Biochemist: Which surface of the target, a cupin domain-containing protein, does this nanobody cover? Both chains are numbered sequentially, with no antibody numbering scheme.

Target: MSEKYIFVNDLKDHSPLPENGILSRTLQNDTRTKVIQFTFAPGQELSAHTAPMPATIYIVSGEATLRLGEDTMEAAEGAFAYMTPLLEHGIQAKSEVVMLLTMIKNPPADPKP

Starting binder: QVQLVETGGGLVQAGGSLRLSCAASGNTSNIWVMGWYRQAPGKQRELVAAITDDDIPAYADSVQGRFTISRDNAKNAVYLQMNSLTPEDTAVYFCNAQAMILSRNAKIYLYWGQGTQVTVSS

Predicted structure:
Amino acid sequence: MSEKYIFVNDLKDHSPLPENGILSRTLQNDTRTKVIQFTFAPGQELSAHTAPMPATIYIVSGEATLRLGEDTMEAAEGAFAYMTPLLEHGIQAKSEVVMLLTMIKNPPADPKP
Amino acid sequence: QVQLVETGGGLVQAGGSLRLSCAASGNTSNIWVMGWYRQAPGKQRELVAAITDDDIPAYADSVQGRFTISRDNAKNAVYLQMNSLTPEDTAVYFCNAQAMILSRNAKIYLYWGQGTQVTVSS
């Protein structure tokens, strides 16, 4: 059924985490937007990669190291990053981390002669 | 394991066009993003273009409007149409694939082709 919204009262309320893994939960995926919650066991990493659309990272809880292009920053609860398309990025959890990723899918530009 | 094979490189005069192709084989089911990087002698590798499995492309500023990336998911292939080439486009072009596994144990894998030479003469 179609919904007008998604509401999650507490993103930290998630399924049990594997001892050495990263759990993902897709909250929304349509032609405009993809929203994924990631839960990291301590020490786990999503290695550096790129995406061809803009995205945001929000650290809901925990402590992590973020790679944003050539920069590395320490991030904790409340940290937010906006990433332009093609920016190489990665994250390594220092503790258990709950992170919200929102990818913004723009319509393709019309090719014109 | 994913293997990437590039074709279509070569020598072309300035103002000309080339089309690069890259085919992926092996365990291709989780390839989310495919794209092209290039590296000129003595320079760092740079991203040229990338495209998702639902056809969302992005381009480096230096090639915007001249290059077009496209993808055939049934063939696990990506293509780069390069128009209005200049000598600054001379480089080895590398195909790249990013596999993203989502679910209980999310991981990202990167795969690289061996590269194909593109040379643009003035």

Structural biologist: It covers several strands and their neighbouring loops. CDR3 reaches across target Ile22, Ser24, Phe38 and Leu46, while CDR1 and CDR2 meet the region around target Pro52, Met53 and Lys105. All structures and binding outcomes here are model predictions, so experiments might show something different.

Biochemist: In CDR3, Ile108 rests against target Leu46 and His49. What's the verdict on I108F?

Structural biologist: Unfavourable, with weaker predicted binding. The ring keeps both partners, but binder Ile56 loses contact with target Met53. The extra bulk may shift the binder.

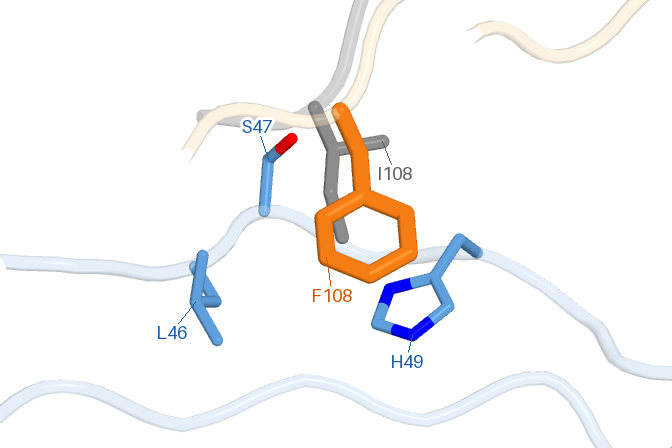
I108F beside target Leu46, Ser47 and His49, with the old side chain gray, the new one orange and target residues blue. Throughout, dashed lines are the polar contacts of just the one model drawn; some don't hold up in repeat predictions, and the text doesn't count them.

Biochemist: Leu110 in CDR3 only grazes target Ala48. What consequence does L110F have?

Structural biologist: Predicted binding becomes much weaker. The mutant can't be placed reliably on the target, so there are no contacts to interpret.

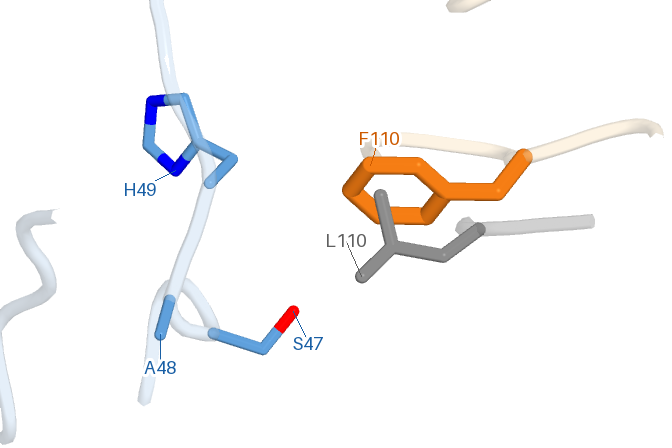
L110F with target Ser47, Ala48 and His49.

Biochemist: Lys107, in the same loop, brushes target Leu46. Would K107W bind better or worse than the running best?

Structural biologist: Worse, as modelled. Tryptophan makes the same marginal contact, which leaves the loss unexplained.

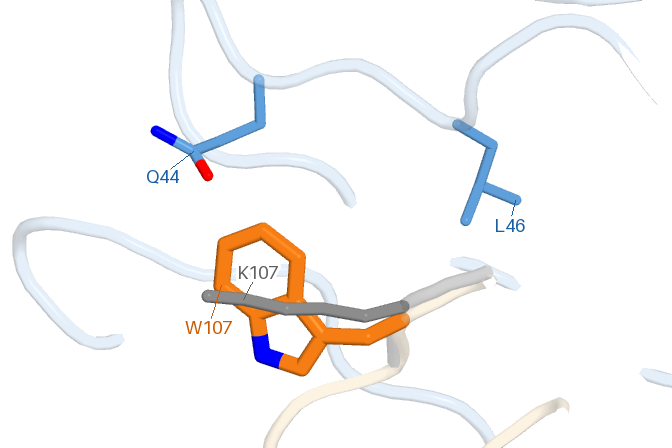
K107W near target Gln44 and Leu46.

Biochemist: CDR3's Leu102 sits against target Ser24, Ile36 and Phe38. What's the verdict on changing it together with Lys107, in L102F/K107D?

Structural biologist: Very unfavourable, with far weaker computed binding. Asp107 gains hydrogen bonds to target Ser47, but Phe102 loses target Ile36, and binder Ser103 and Asn105 lose their hydrogen bonds to target Ser24 and Ile22. The pair probably unseats the loop from that strand.

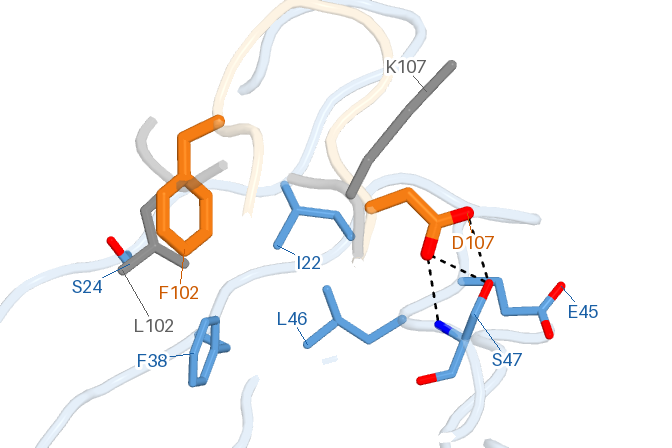
L102F/K107D, with the old binder overlaid on the new pose, near target Ile22, Ser24, Phe38 and Ser47.

Biochemist: Arg104 in CDR3 skims target Pro18, Ile22 and Leu23. What does R104W do to binding?

Structural biologist: Essentially nothing, in the prediction. Tryptophan skims the same residues, apparently finding nowhere to bury its ring.

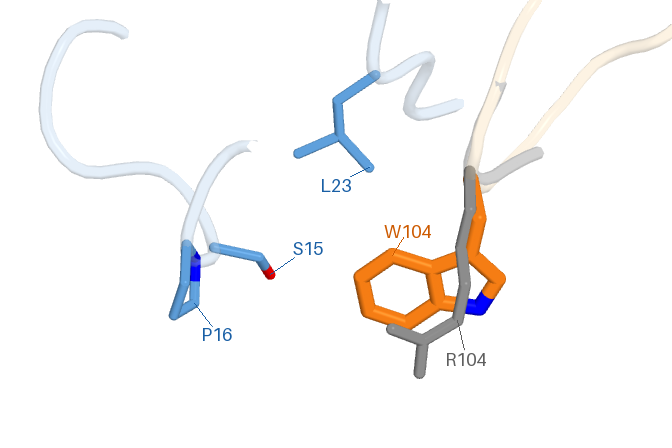
R104W with target Ser15, Pro16 and Leu23.

Biochemist: Asp54 in CDR2 forms a salt bridge with target Lys105. Would D54E bind better or worse?

Structural biologist: Better, by prediction, and it becomes the running best. Glu54 keeps the bridge and also packs against that lysine. Its extra methylene probably gives the charge a more comfortable reach.

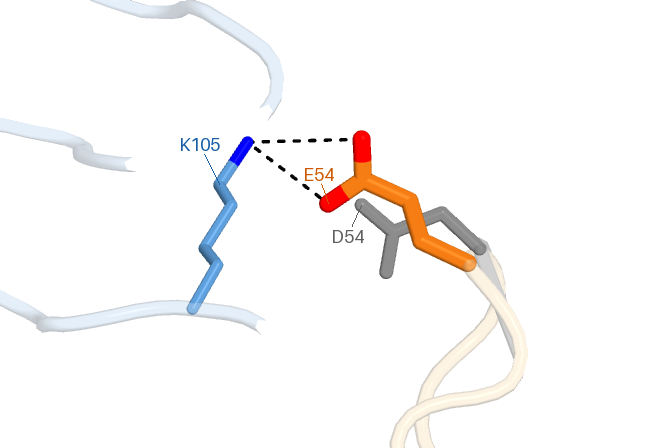
D54E beside target Lys105.

Biochemist: Arg104 now leans on target Leu23, and Leu110 still grazes target Ala48. What's the verdict on R104N/L110F?

Structural biologist: Strongly unfavourable for predicted binding. Asn104 makes only glancing contacts, Phe110 meets target His49, and binder Ile56 loses target Met53. I suspect Phe110, given how it fares alone, though Asn104 may contribute.

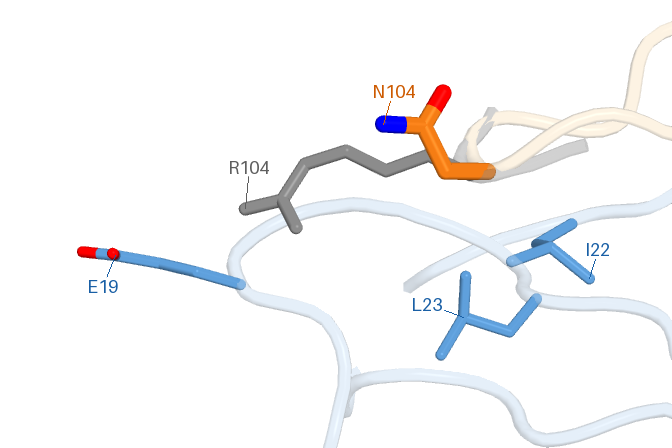
R104N near target Glu19, Ile22 and Leu23.

Biochemist: Trp32 in CDR1 covers target Ala51, Met53 and Met103, while Met100 in CDR3 just reaches target His49. What follows from W32M/M100Y?

Structural biologist: Modelled binding weakens. Tyr100 packs against target His49 and hydrogen-bonds to the backbone of target Thr50, but Met32 merely brushes target Lys34. Losing the broad hydrophobic contact plausibly outweighs the gains.

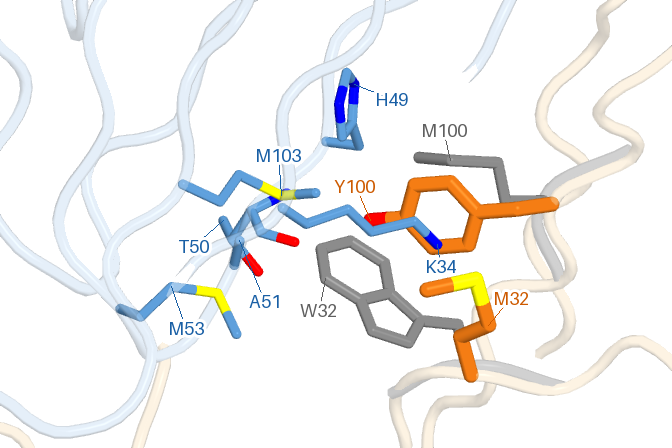
W32M/M100Y among target Lys34, His49, Thr50, Ala51, Met53 and Met103.

Biochemist: Ile56 in CDR2 lies against target Met53 and Lys105, and Leu102 against the target's strands. Is I56T/L102I better or worse?

Structural biologist: It's expected to bind far worse. Both positions keep only faint contacts. Threonine offers less nonpolar surface, and isoleucine branches nearer the backbone than leucine, so either could spoil the fit.

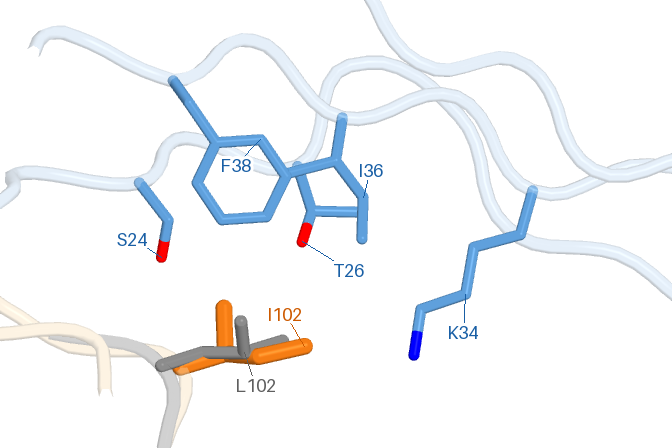
L102I with target Ser24, Lys34, Ile36 and Phe38.

Biochemist: CDR2's Tyr59 grazes target Leu86. CDR3's Ala106 pairs its backbone with target Ile22 and nestles against that residue and target Phe38. Your verdict on Y59F/A106S?

Structural biologist: Neutral, with predicted binding about unchanged. Phe59 keeps the light contact. Ser106 retains the backbone pairing and adds hydrogen bonds to target Ile22 and Ser24, but loses target Phe38, perhaps an even trade.

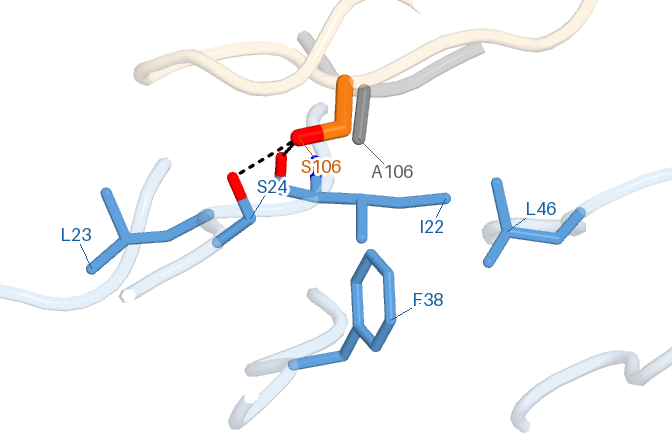
A106S beside target Ile22, Ser24 and Phe38.

Biochemist: Asp55 in CDR2 has no consistent partner on the target. What effect does D55G have?

Structural biologist: Practically none on computed binding. Glycine finds no partner either, and although binder Ile56 slips off target Met53, that contact seems dispensable here.

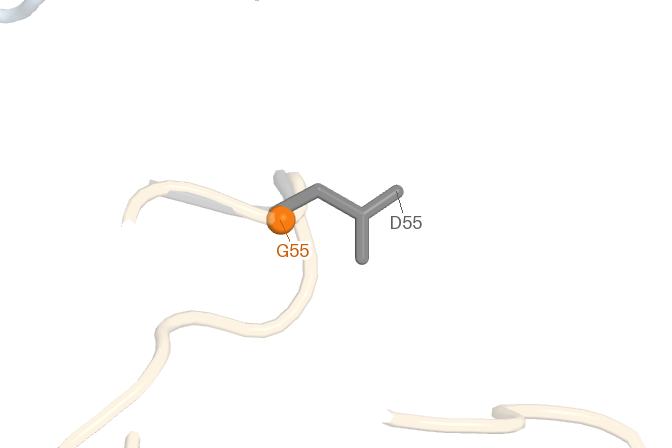
D55G, with no target residue close enough to draw.

Biochemist: Back to Leu102, against target Ser24, Ile36 and Phe38. Would L102E bind better or worse?

Structural biologist: Neither; the prediction is about the same. Glutamate gives up that packing and forms a salt bridge with target Lys34, which may compensate. The running best keeps leucine.

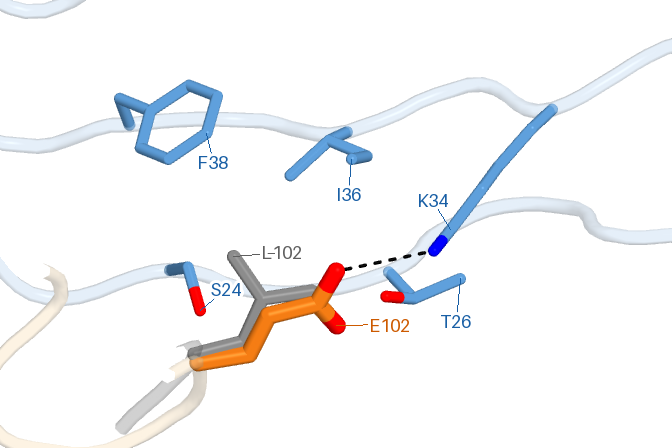
L102E near target Ser24, Lys34, Ile36 and Phe38.

Biochemist: Glu54 pairs with target Lys105, and Ile108 rests on target Leu46 and His49. What's the verdict on E54D/I108T?

Structural biologist: Very unfavourable: predicted binding is much weaker, and no trustworthy pose emerges. Restoring aspartate undoes the earlier gain, and the smaller, more polar threonine probably costs hydrophobic packing too.

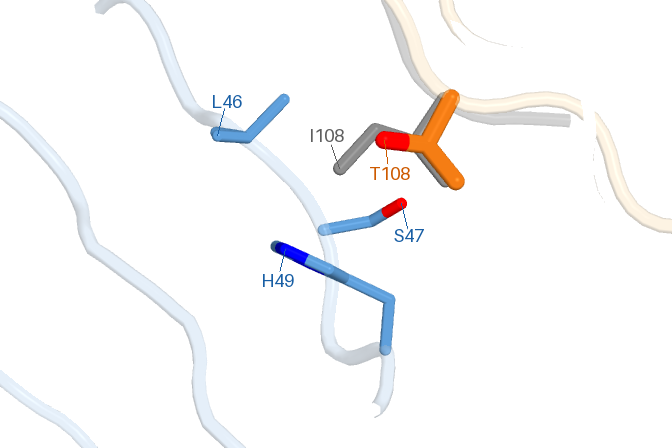
I108T with target Leu46, Ser47 and His49.

Biochemist: With Trp32 spanning target Ala51, Met53 and Met103, what consequence does W32N have?

Structural biologist: Binding is predicted to weaken. Asparagine holds no lasting contact, which supports the idea that this methionine-rich patch needs a large hydrophobic partner.

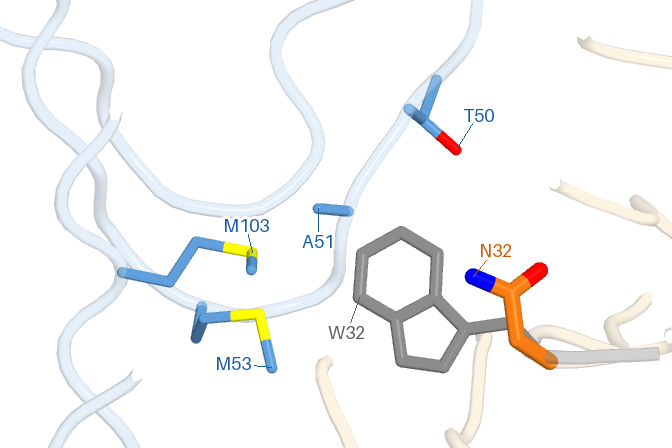
W32N beside target Thr50, Ala51, Met53 and Met103.

Biochemist: Ser103 in CDR3 hydrogen-bonds through its backbone to target Ser24. Is S103T better or worse?

Structural biologist: About the same, as modelled. Threonine preserves the bond, presumably because the main chain supplies it.

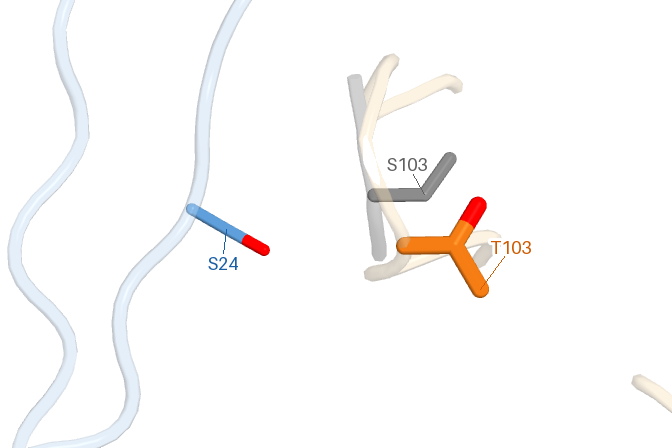
S103T next to target Ser24.

Biochemist: In CDR2, Ala50 lightly touches target Pro52 and Leu86, and Ile56 lies on target Met53 and Lys105. What's the verdict on A50I/I56S?

Structural biologist: Neutral for expected binding. Ile50 fills in against target Thr50, Ala51, Pro52 and Leu86. Ser56 loses the old packing, however, and binder Val33 loses target Pro52, so gains and losses may cancel.

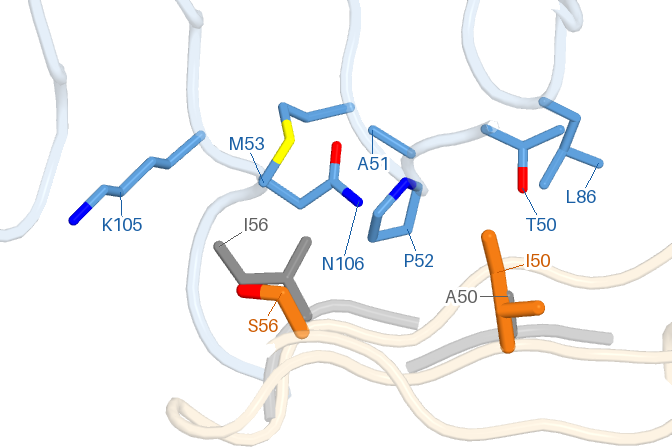
A50I/I56S among target Thr50, Ala51, Pro52, Met53, Leu86 and Lys105.

Biochemist: Pro57 in CDR2 hardly contacts target Pro52, and Ser103 has its backbone bond to target Ser24. What does P57A/S103G do?

Structural biologist: Predicted binding becomes stronger, and both changes join Glu54 in the running best. Ala57 remains peripheral. Gly103 keeps its bond and regains a backbone-to-backbone bond with target Ser24 seen in the starting design. Glycine's flexibility may help the loop settle, but removing the proline could matter too.

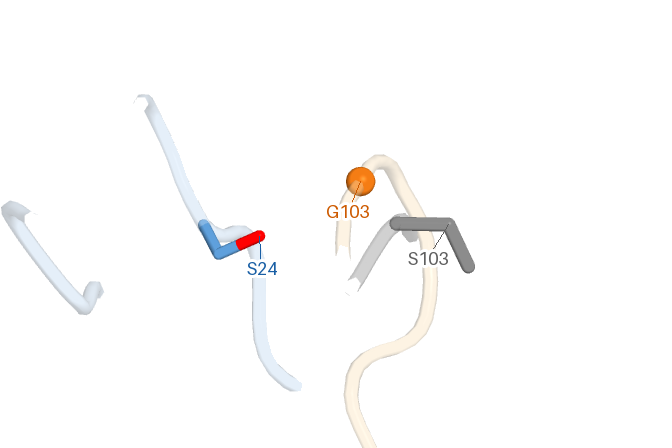
S103G beside target Ser24.

Biochemist: Ile51 in CDR2 also grazes target Pro52. Would I51W bind better or worse than the running best?

Structural biologist: Far worse, by prediction. Trp51 still grazes that proline and binder Ile56 gains packing against it, so the contacts don't explain the drop. This position usually faces into a nanobody's fold, where tryptophan could distort CDR2.

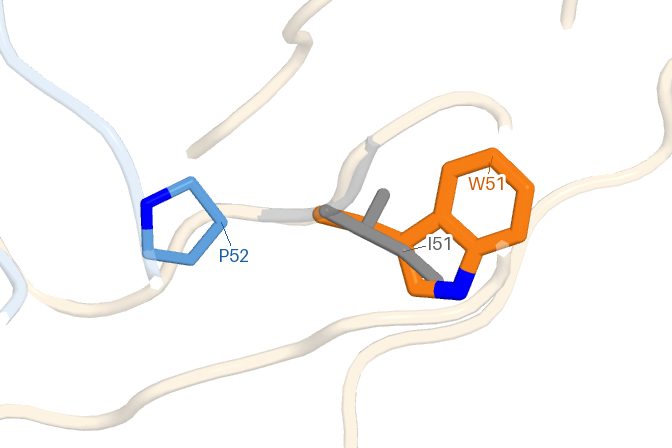
I51W near target Pro52.

Biochemist: Which design comes out best overall?

Structural biologist: The D54E/P57A/S103G mutant, which has a confidently modelled interface and is predicted to bind far better than the start.

Final binder: QVQLVETGGGLVQAGGSLRLSCAASGNTSNIWVMGWYRQAPGKQRELVAAITDEDIAAYADSVQGRFTISRDNAKNAVYLQMNSLTPEDTAVYFCNAQAMILGRNAKIYLYWGQGTQVTVSS

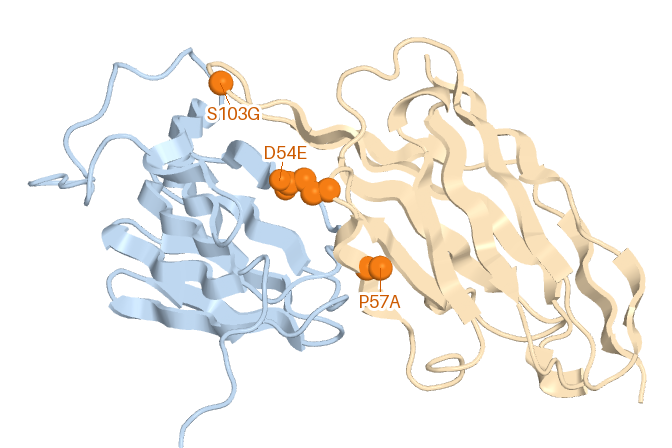
The whole final complex, with the target pale blue, the binder pale orange and side chains that differ from the start as orange spheres.

Biochemist: So what does this target want from a binder?

Structural biologist: The predictions favour well-fitted hydrophobic side chains: binder Trp32 over target Ala51, Met53 and Met103, and binder Ile108 against target Leu46 and His49. Binder Leu102 suits the strands, although a glutamate reaching target Lys34 does about as well. Binder Val33, Leu47, Thr52 and Ala58 cover the target's Pro52 and Leu86 patch, and binder Gln98 bonds to the backbone of target Thr50, but no mutant tests those positions.

They also favour glutamate over aspartate at binder position 54, facing target Lys105, and backbone pairing of binder positions 103 and 106 with target Ser24 and Ile22. Small residues suit both, with Gly103 favoured in combination with Ala57.

On the binder, they argue against shrinking Trp32, putting large aromatics at 51, 107, 108 or 110, and making the paired changes that include Phe102 or Ile102. A new contact seems to help little when it costs existing packing or backbone bonds.